Student: The target is a Fis family transcriptional regulator from Burkholderiaceae, with this sequence: MLNELTRLTYLSFYMWKAGIGEIDLAVYQAAEDALNQAVAGAERTGVWHLPESHIRALEQMLVAYDGQIATVSARTYMEAVIRLDRVLSQNTPQSPVAKMLATEQLKIRAAGFNS

The starting design is an 85-residue minibinder: MSDELSEEYAERIEAYAIFDAIFKGMLKKYGGDEEKFDEALEEMISGKLSDKTARELAKQGGYDEDNVKKVKKFVKKNFKNILKN

Predicted structure:
């Protein structure tokens, strides 16, 4: 289930990045954080568990996914699958959500909001 | 009833994972043949993909054989509302 949820979260993110669906980027960050913590906990204890706040973020992502998968074109969905598989084939894959958040912070600093 | 995610969400996650696995299997099997890929895709989204073909494609896309037994249930129920554009 963790692998399935992780894959769905990133597919949702790539569809969202392509303009499909309405959800805050913060929800993807929270969902990724939840899954990363669950994986780390499972590696330490052999049993994974999600606290309620993390479950809510994943549920918000799944609600968005429902709308996305009902309306997305087959080509856009295929592109999301290909992008995710390309990232997963890297030796040291970087989180696409973390990369987008870092880019957003740089834009804020360049605009002088950080002064 | 589950105390993590609700049973409804768990079934939805599995349905989407099966759909994704079938789609990946189609990419692996038909990726060099656009006409066959488009035919298989049309059958999948219209709910006409045979159970045998759906199970074979899901397995090629990395889905476990025990979970593949559920593919028929989810294809019939969920896939007709997917990729309507």
């Amino acid at each position: 289930m963790l692998n399935e949820l992780t894959r769905l979260t990133y597919l949702s993110f790539y569809m969202w990045k392509a303009g499909i669906g309405e959800i805050d980027l913060a929800v993807y960050q929270a969902a990724e954080d939840a899954l990363n913590q669950a994986v780390a906990g499972a590696e330490r204890t052999g049993v994974w568990h999600l606290p309620e706040s993390h479950i809510r973020a994943l549920e918000q992502m799944l609600v968005a996914y429902d709308g996305q998968i009902a309306t997305v074109s087959a080509r856009t969905y295929m592109e999301a699958v290909i992008r995710l598989d390309r990232v997963l084939s890297q030796n040291t894959p970087q989180s696409p959500v973390a990369k987008m958040l870092a880019t957003e912070q740089l834009k804020i600093r360049a605009a002088g909001f950080n002064s | 009833m589950s105390d993590e995610l609700s049973e409804e969400y768990a079934e939805r996650i599995e349905a989407y994972a099966i759909f994704d696995a079938i789609f990946k299997g189609m990419l692996k099997k038909y990726g060099g043949d656009e006409e066959k890929f488009d035919e298989a895709l049309e059958e999948m989204i219209s709910g006409k993909l045979s159970d045998k073909t759906a199970r074979e494609l899901a397995k090629q896309g990395g889905y476990d054989e025990d979970n593949v037994k559920k593919v028929k249930k989810f294809v019939k129920k969920n896939f007709k509302n997917i990729l309507k554009n």

Where do they meet?

Tutor: The binder's first helix lies across a mostly helical site. Its Tyr9, Ile13 and Tyr16 cover a hydrophobic stretch formed by target Leu5, Leu8, Leu62, Tyr65 and Ile69, while its Phe19, Phe23 and Leu27 cover target Tyr77 and Met78. Salt bridges join binder Arg12 to target Asp66 and binder Asp20 to target Arg7. The binder's C-terminal loop rests around target Ile69 and Val72. Every structure and outcome here is computed, and none has been confirmed by experiment.

Student: Tell me whether A17R leaves predicted binding better or worse than the starting design's.

Tutor: Far worse. Binder Ala17, in the first helix, sits against target Glu4. Arginine might seem a natural partner for that acid, but the candidate has no reliable docked position. The space may be too tight for so long a side chain.

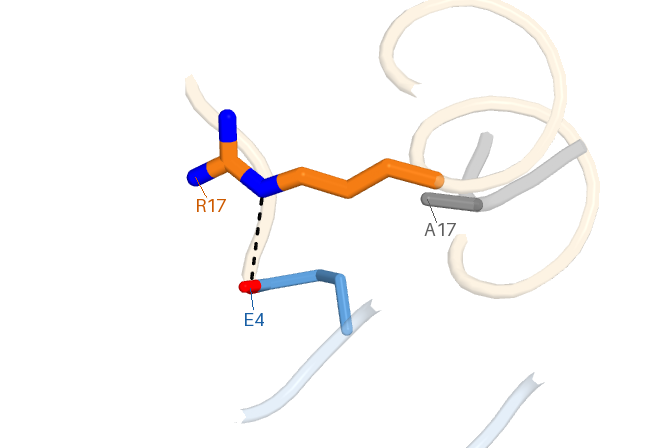
A17R beside target Glu4, with the old side chain gray, the new one orange and the target blue. These views use one predicted model apiece and draw its polar contacts as dashes; the description keeps to bonds found in a majority of the models.

Student: Hypothetically, would N81V, L83A and N85F together make binding worse or better?

Tutor: Far worse, in the prediction. In the binder's C-terminal loop, Asn81 and Asn85 only graze the target, whereas Leu83 lies against target Val72, Ala74 and Tyr77 and shares a backbone hydrogen bond with Ile69. The candidate cannot be placed with confidence. Losing leucine's bulk is a plausible cause, though the edits are not separated.

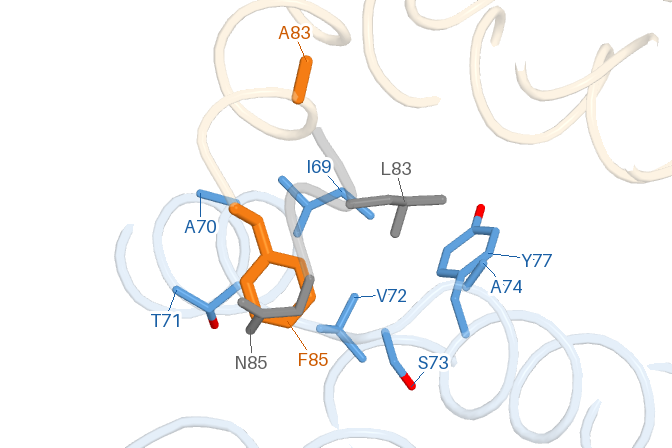
L83A and N85F, overlaid on the earlier pose, near target Ile69, Val72, Ala74 and Tyr77.

Student: Does combining R12Y, D20Y and K24W help or hurt?

Tutor: It hurts predicted binding badly. Three charged residues on the binder's first helix turn aromatic. That removes Lys24's positive charge near target Arg7, but also the salt bridges to target Asp66 and Arg7. No dependable pose emerges to show what the rings do, and the starting design remains the parent sequence.

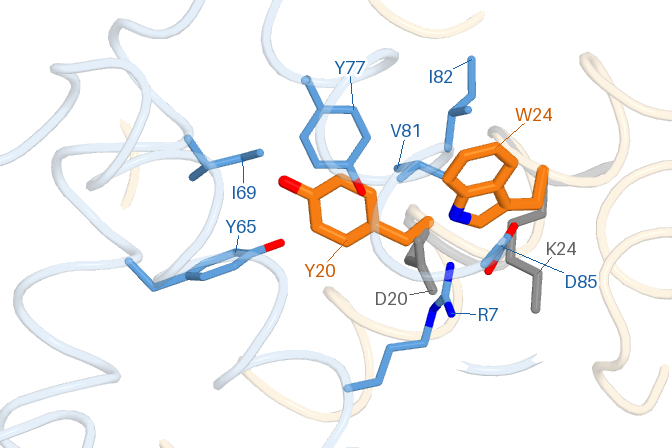
D20Y and K24W, overlaid on the earlier pose, near target Arg7, Tyr77, Val81 and Asp85.

Student: Does I82F improve binding to the target?

Tutor: Yes, the predicted gain is large. Binder Ile82 touches target Ile69, whereas Phe82 settles against target Val72, Ser73, Ala74 and Tyr77, with a backbone hydrogen bond to Ala74. It largely takes over from binder Leu83. Meanwhile binder Phe79 covers target Ile69, and binder Asn81 hydrogen-bonds to the backbone of target Ala70. The ring seems to seat the whole loop better. I82F joins the parent sequence.

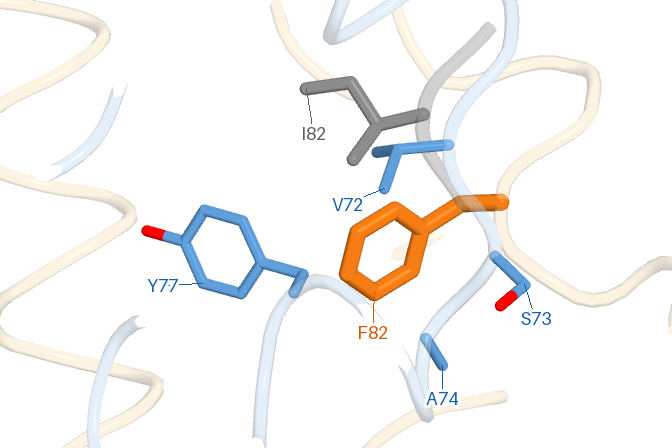
I82F, with the old binder overlaid on the new pose, beside target Val72, Ser73, Ala74 and Tyr77.

Student: Tell me whether S2F makes binding better or worse than in the parent sequence.

Tutor: Neither; predicted binding looks about equal. Ser2, in the binder's N-terminal loop, only brushes target Ile55, while Phe2 reaches target Met1, Leu2, Leu5 and Leu50. The contacts don't explain why this extra packing earns nothing. Serine stays.

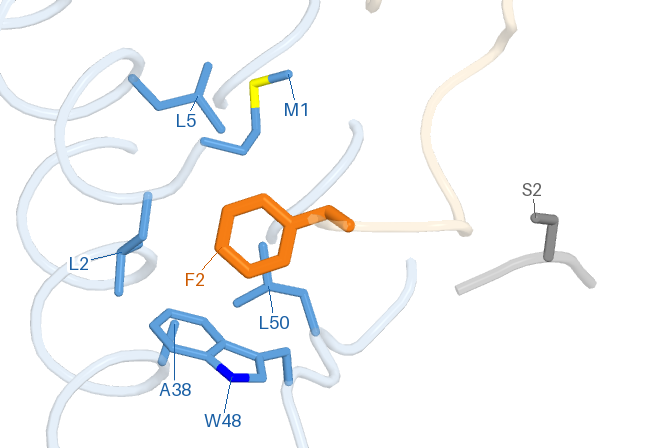
S2F, with the old binder overlaid on the new pose, near target Met1, Leu2, Leu5 and Leu50.

Student: Would M1S with R12K make this binder worse or better?

Tutor: Better, by prediction, and both edits are carried forward. Binder position 1 has no lasting contact either way. On the first helix, Lys12 keeps arginine's salt bridge to target Asp66 and packs against that residue too. Binder Tyr63 also gains packing and a hydrogen bond with target Glu4, and binder Leu5 meets target Glu59. Lysine may fit the spacing better, but the gain belongs to the pair.

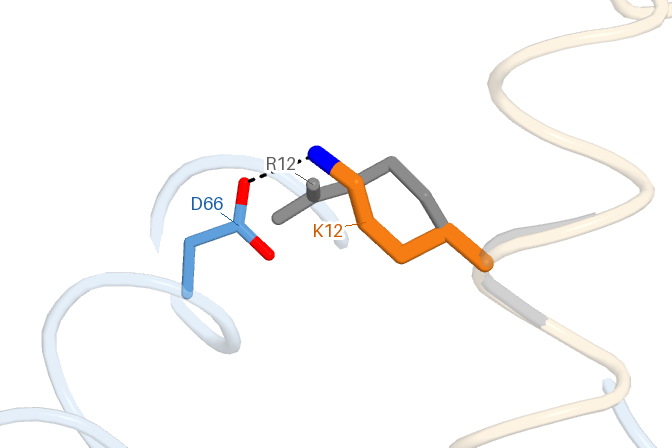
R12K beside target Asp66.

Student: Does D20E help or hurt?

Tutor: Neither, as modelled. Binder Glu20 keeps the salt bridge to target Arg7 and the contact with Leu11, but loses the hydrogen bond to target Tyr77 and approaches the like-charged Asp85. A new salt bridge from binder Lys24 to target Asp85 may offset that. The parent sequence keeps Asp20.

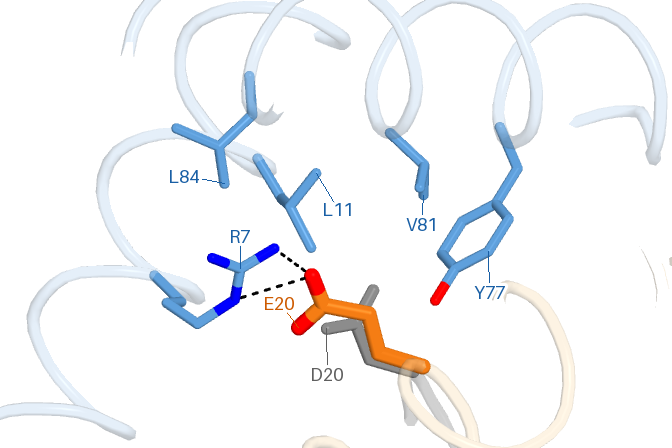
D20E near target Arg7, Leu11 and Tyr77.

Student: Do D3M and F79V improve binding?

Tutor: No, they make predicted binding much worse. Both lie in binder loops. Asp3's backbone hydrogen bond with target Leu50 gives way to methionine resting on target Ile55. Valine scarcely reaches target Ile69, which binder Phe79 covers. Either loss could loosen an end of the binder.

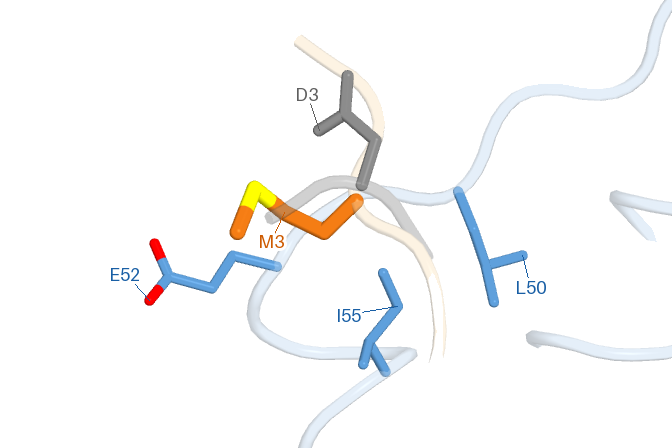
D3M near target Leu50, Glu52 and Ile55.

Student: Tell me whether L5A, Y16F and A17I leave binding better or worse.

Tutor: The prediction is far worse. Shortening binder Leu5 gives up its contacts with target Leu5 and Glu59. Binder Phe16 stays on target Leu8 and Tyr65, but leaves Ile69 and has no hydroxyl to offer Asp66. Binder Ile17 still touches target Glu4. Lost packing and the missing hydrogen bond may both contribute.

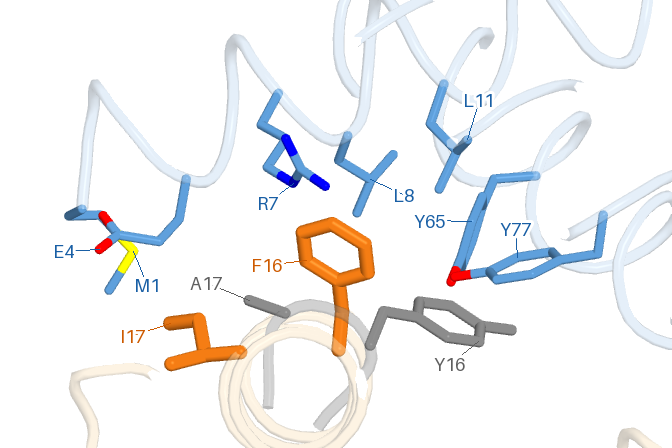
Y16F and A17I near target Glu4, Arg7, Leu8 and Tyr65.

Student: Hypothetically, would A17E, K24R and F79G make binding worse or better?

Tutor: It is expected to be much worse. Binder Glu17 puts a negative charge against target Glu4, and binder Gly79 has no side chain to cover target Ile69. Binder Arg24 sits by target Arg7 much as lysine does. Repulsion and lost hydrophobic contact are the likelier causes, though neither is isolated.

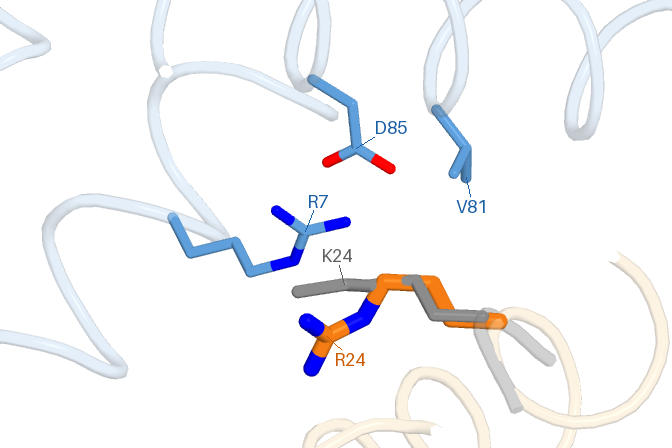
K24R near target Arg7, Val81 and Asp85.

Student: Does K12N with F82W help or hurt?

Tutor: It hurts greatly in the prediction. Binder Asn12, short and neutral, loses the salt bridge and packing with target Asp66. Binder Trp82 still lies on target Val72, Ala74 and Tyr77, but hydrogen-bonds to the backbone of target Ile69 instead of Ala74. The lost charge pair, the larger ring or both could be responsible.

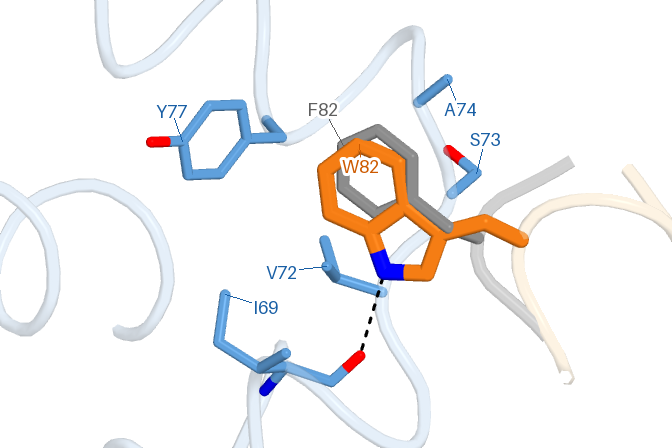
F82W near target Ile69, Val72, Ala74 and Tyr77.

Student: Do E4L and D20E improve binding?

Tutor: No, they are predicted to be roughly neutral. In the binder's N-terminal loop, Glu4 hardly meets target Ile55, while leucine lies against both it and target His49. Binder Glu20 again holds target Arg7 and drops the hydrogen bond to Tyr77. Since D20E alone is also neutral, the leucine appears to add little. Neither edit is kept.

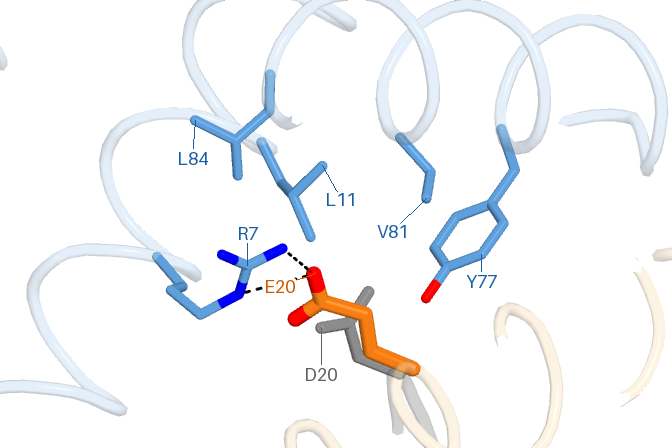
D20E in this candidate, near target Arg7, Leu11 and Tyr77.

Student: Tell me whether L27E leaves the candidate better or worse than the parent sequence.

Tutor: Worse, as computed. Leu27, on the binder's first helix, leans on target Met78, whereas glutamate finds no stable partner. A charged group is probably a poor match for methionine's nonpolar side chain.

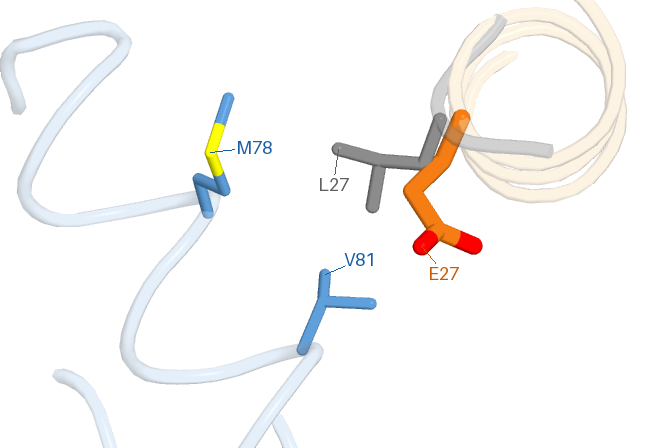
L27E near target Met78 and Val81.

Student: Would Y9M, Y16K and A17I make binding worse or better?

Tutor: Modelled binding is far worse. On the binder's first helix, Met9 keeps tyrosine's contacts with target Glu59 and Leu62 and adds Leu58, and binder Ile17 stays on target Glu4. Binder Lys16 forms a salt bridge with target Asp66 but leaves Ile69, while binder Lys12 stops packing on that aspartate. The new charge pair apparently cannot compensate for the combined changes.

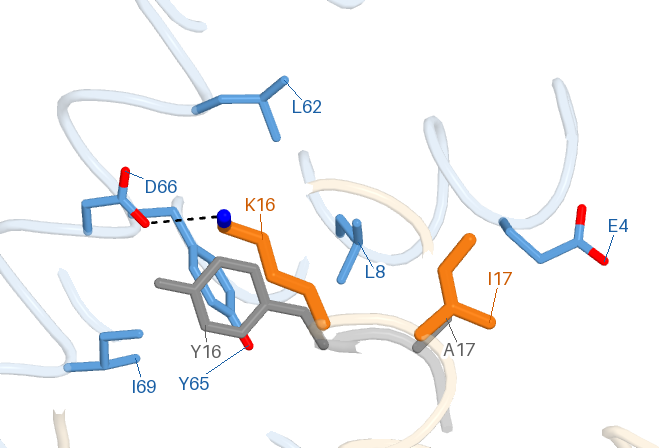
Y16K and A17I near target Glu4, Leu8, Tyr65, Asp66 and Ile69.

Student: Does Y16M with K24Y help or hurt?

Tutor: It hurts predicted binding severely. Binder Met16 retains target Leu8 and Tyr65 but loses Ile69 and the hydrogen bond to Asp66. Binder Tyr24 trades target Arg7 for Val81 and Asp85, removing a like-charge pairing, yet binder Asp20 loses its packing on target Arg7 and its hydrogen bond to Tyr77. Either edit might be costly.

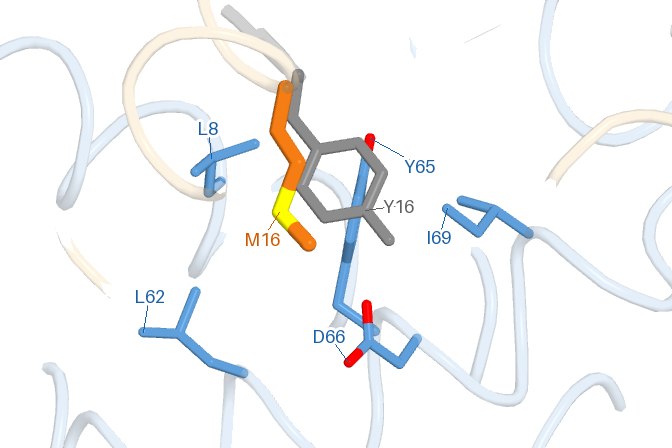
Y16M near target Leu8, Tyr65, Asp66 and Ile69.

Student: Does Y16R alone improve binding?

Tutor: No, it makes predicted binding far worse. Binder Arg16 touches target Leu8 and Tyr65 and forms a salt bridge with Asp66, but gives up Ile69. Binder Leu5 and Lys12 lose packing as well. Every replacement for Tyr16 loses target Ile69, suggesting that tyrosine has the shape to fill this hydrophobic spot while presenting a hydroxyl to the aspartate.

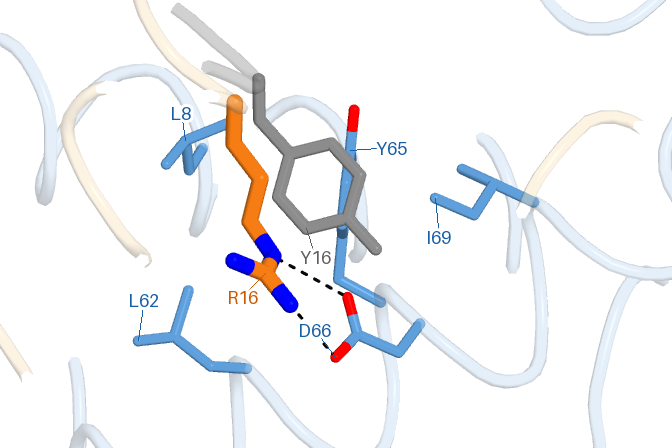
Y16R near target Leu8, Tyr65, Asp66 and Ile69.

Student: Tell me whether L5F, Y9S and K24R leave binding better or worse.

Tutor: Better in the prediction, so all three enter the parent sequence. In the binder's N-terminal loop, Phe5 keeps leucine's contacts with target Leu5 and Glu59 and adds the nonpolar Met1, Leu50, Ile55 and Leu58. Binder Ser9 exchanges packing on target Glu59 and Leu62 for a hydrogen bond to Glu59, perhaps making room for the new ring. Binder Arg24 remains near target Arg7 and adds Val81, while binder Ile13 loses target Leu8. No single edit can take the credit.

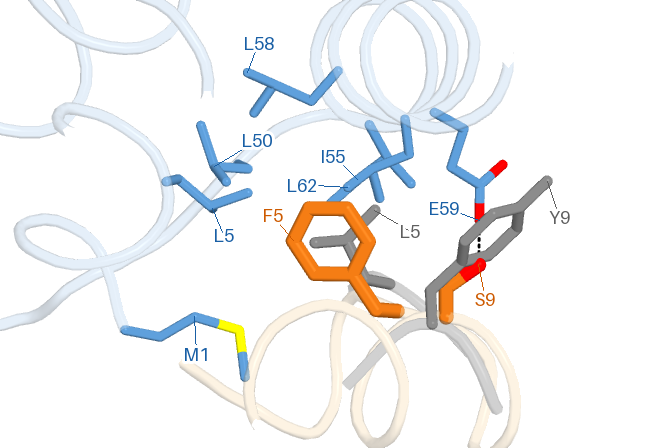
L5F and Y9S near target Met1, Leu5, Leu50, Ile55, Leu58 and Glu59.

Student: Hypothetically, would A17V, R24P and N81F make binding worse or better?

Tutor: Far worse, as modelled, and the binder shifts on the target. Binder Val17 touches target Leu8 as well as Glu4. Binder Pro24 loses target Arg7 and Val81, and proline may distort the first helix. Binder Phe81 swaps the hydrogen bond to target Ala70 for contact with Ile69, and binder Tyr63 lets go of target Glu4. The edits are dropped.

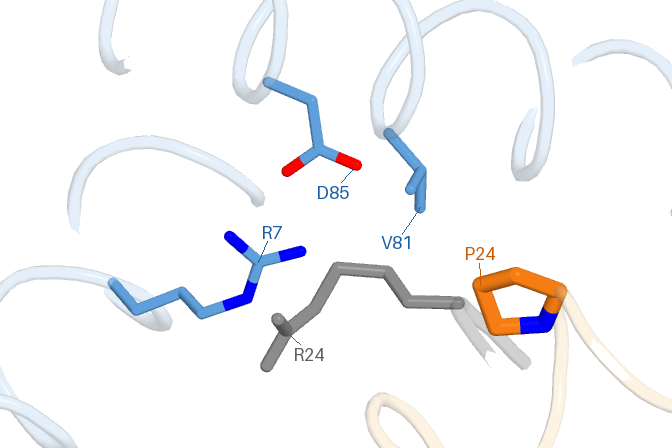
R24P near target Arg7, Val81 and Asp85.

Student: Which design comes out best overall?

Tutor: The one carrying M1S, L5F, Y9S, R12K, K24R and I82F. It is predicted to bind far better than the start, with a confidently modelled interface. Its sequence is: SSDEFSEESAEKIEAYAIFDAIFRGMLKKYGGDEEKFDEALEEMISGKLSDKTARELAKQGGYDEDNVKKVKKFVKKNFKNFLKN

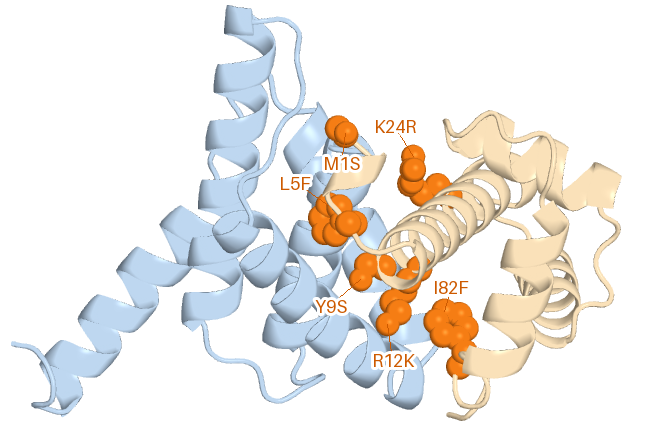
The whole final complex, with the target pale blue, the binder pale orange and side chains that differ from the start as orange spheres.

Student: What does this target want from a binder?

Tutor: The predictions favor a helix that combines hydrophobic packing with matched charges. Binder Tyr16 lies on target Leu8, Tyr65 and Ile69 while hydrogen-bonding to Asp66. On either side, the binder offers a positive residue at 12 for target Asp66 and either acid at 20 for target Arg7. Its nonpolar Phe19, Phe23 and Leu27 cover the patch around target Tyr77 and Met78.

They also favor phenylalanines in the binder's loops. The clearest case is Phe82, against target Val72, Ala74 and Tyr77. Support for binder Phe79 on target Ile69, and for binder Phe5 alongside Ser9 and Arg24, comes only from combined edits. Extra hydrophobic contact at binder positions 2 and 4 brings no evident gain.

The predictions argue against a charge in place of binder Tyr16, glutamate at 27 and arginine at 17. Less directly, they discourage the other replacements of Tyr16, anything larger than alanine at 17, a neutral residue at 12, a small one at 79 and proline within the binding helix.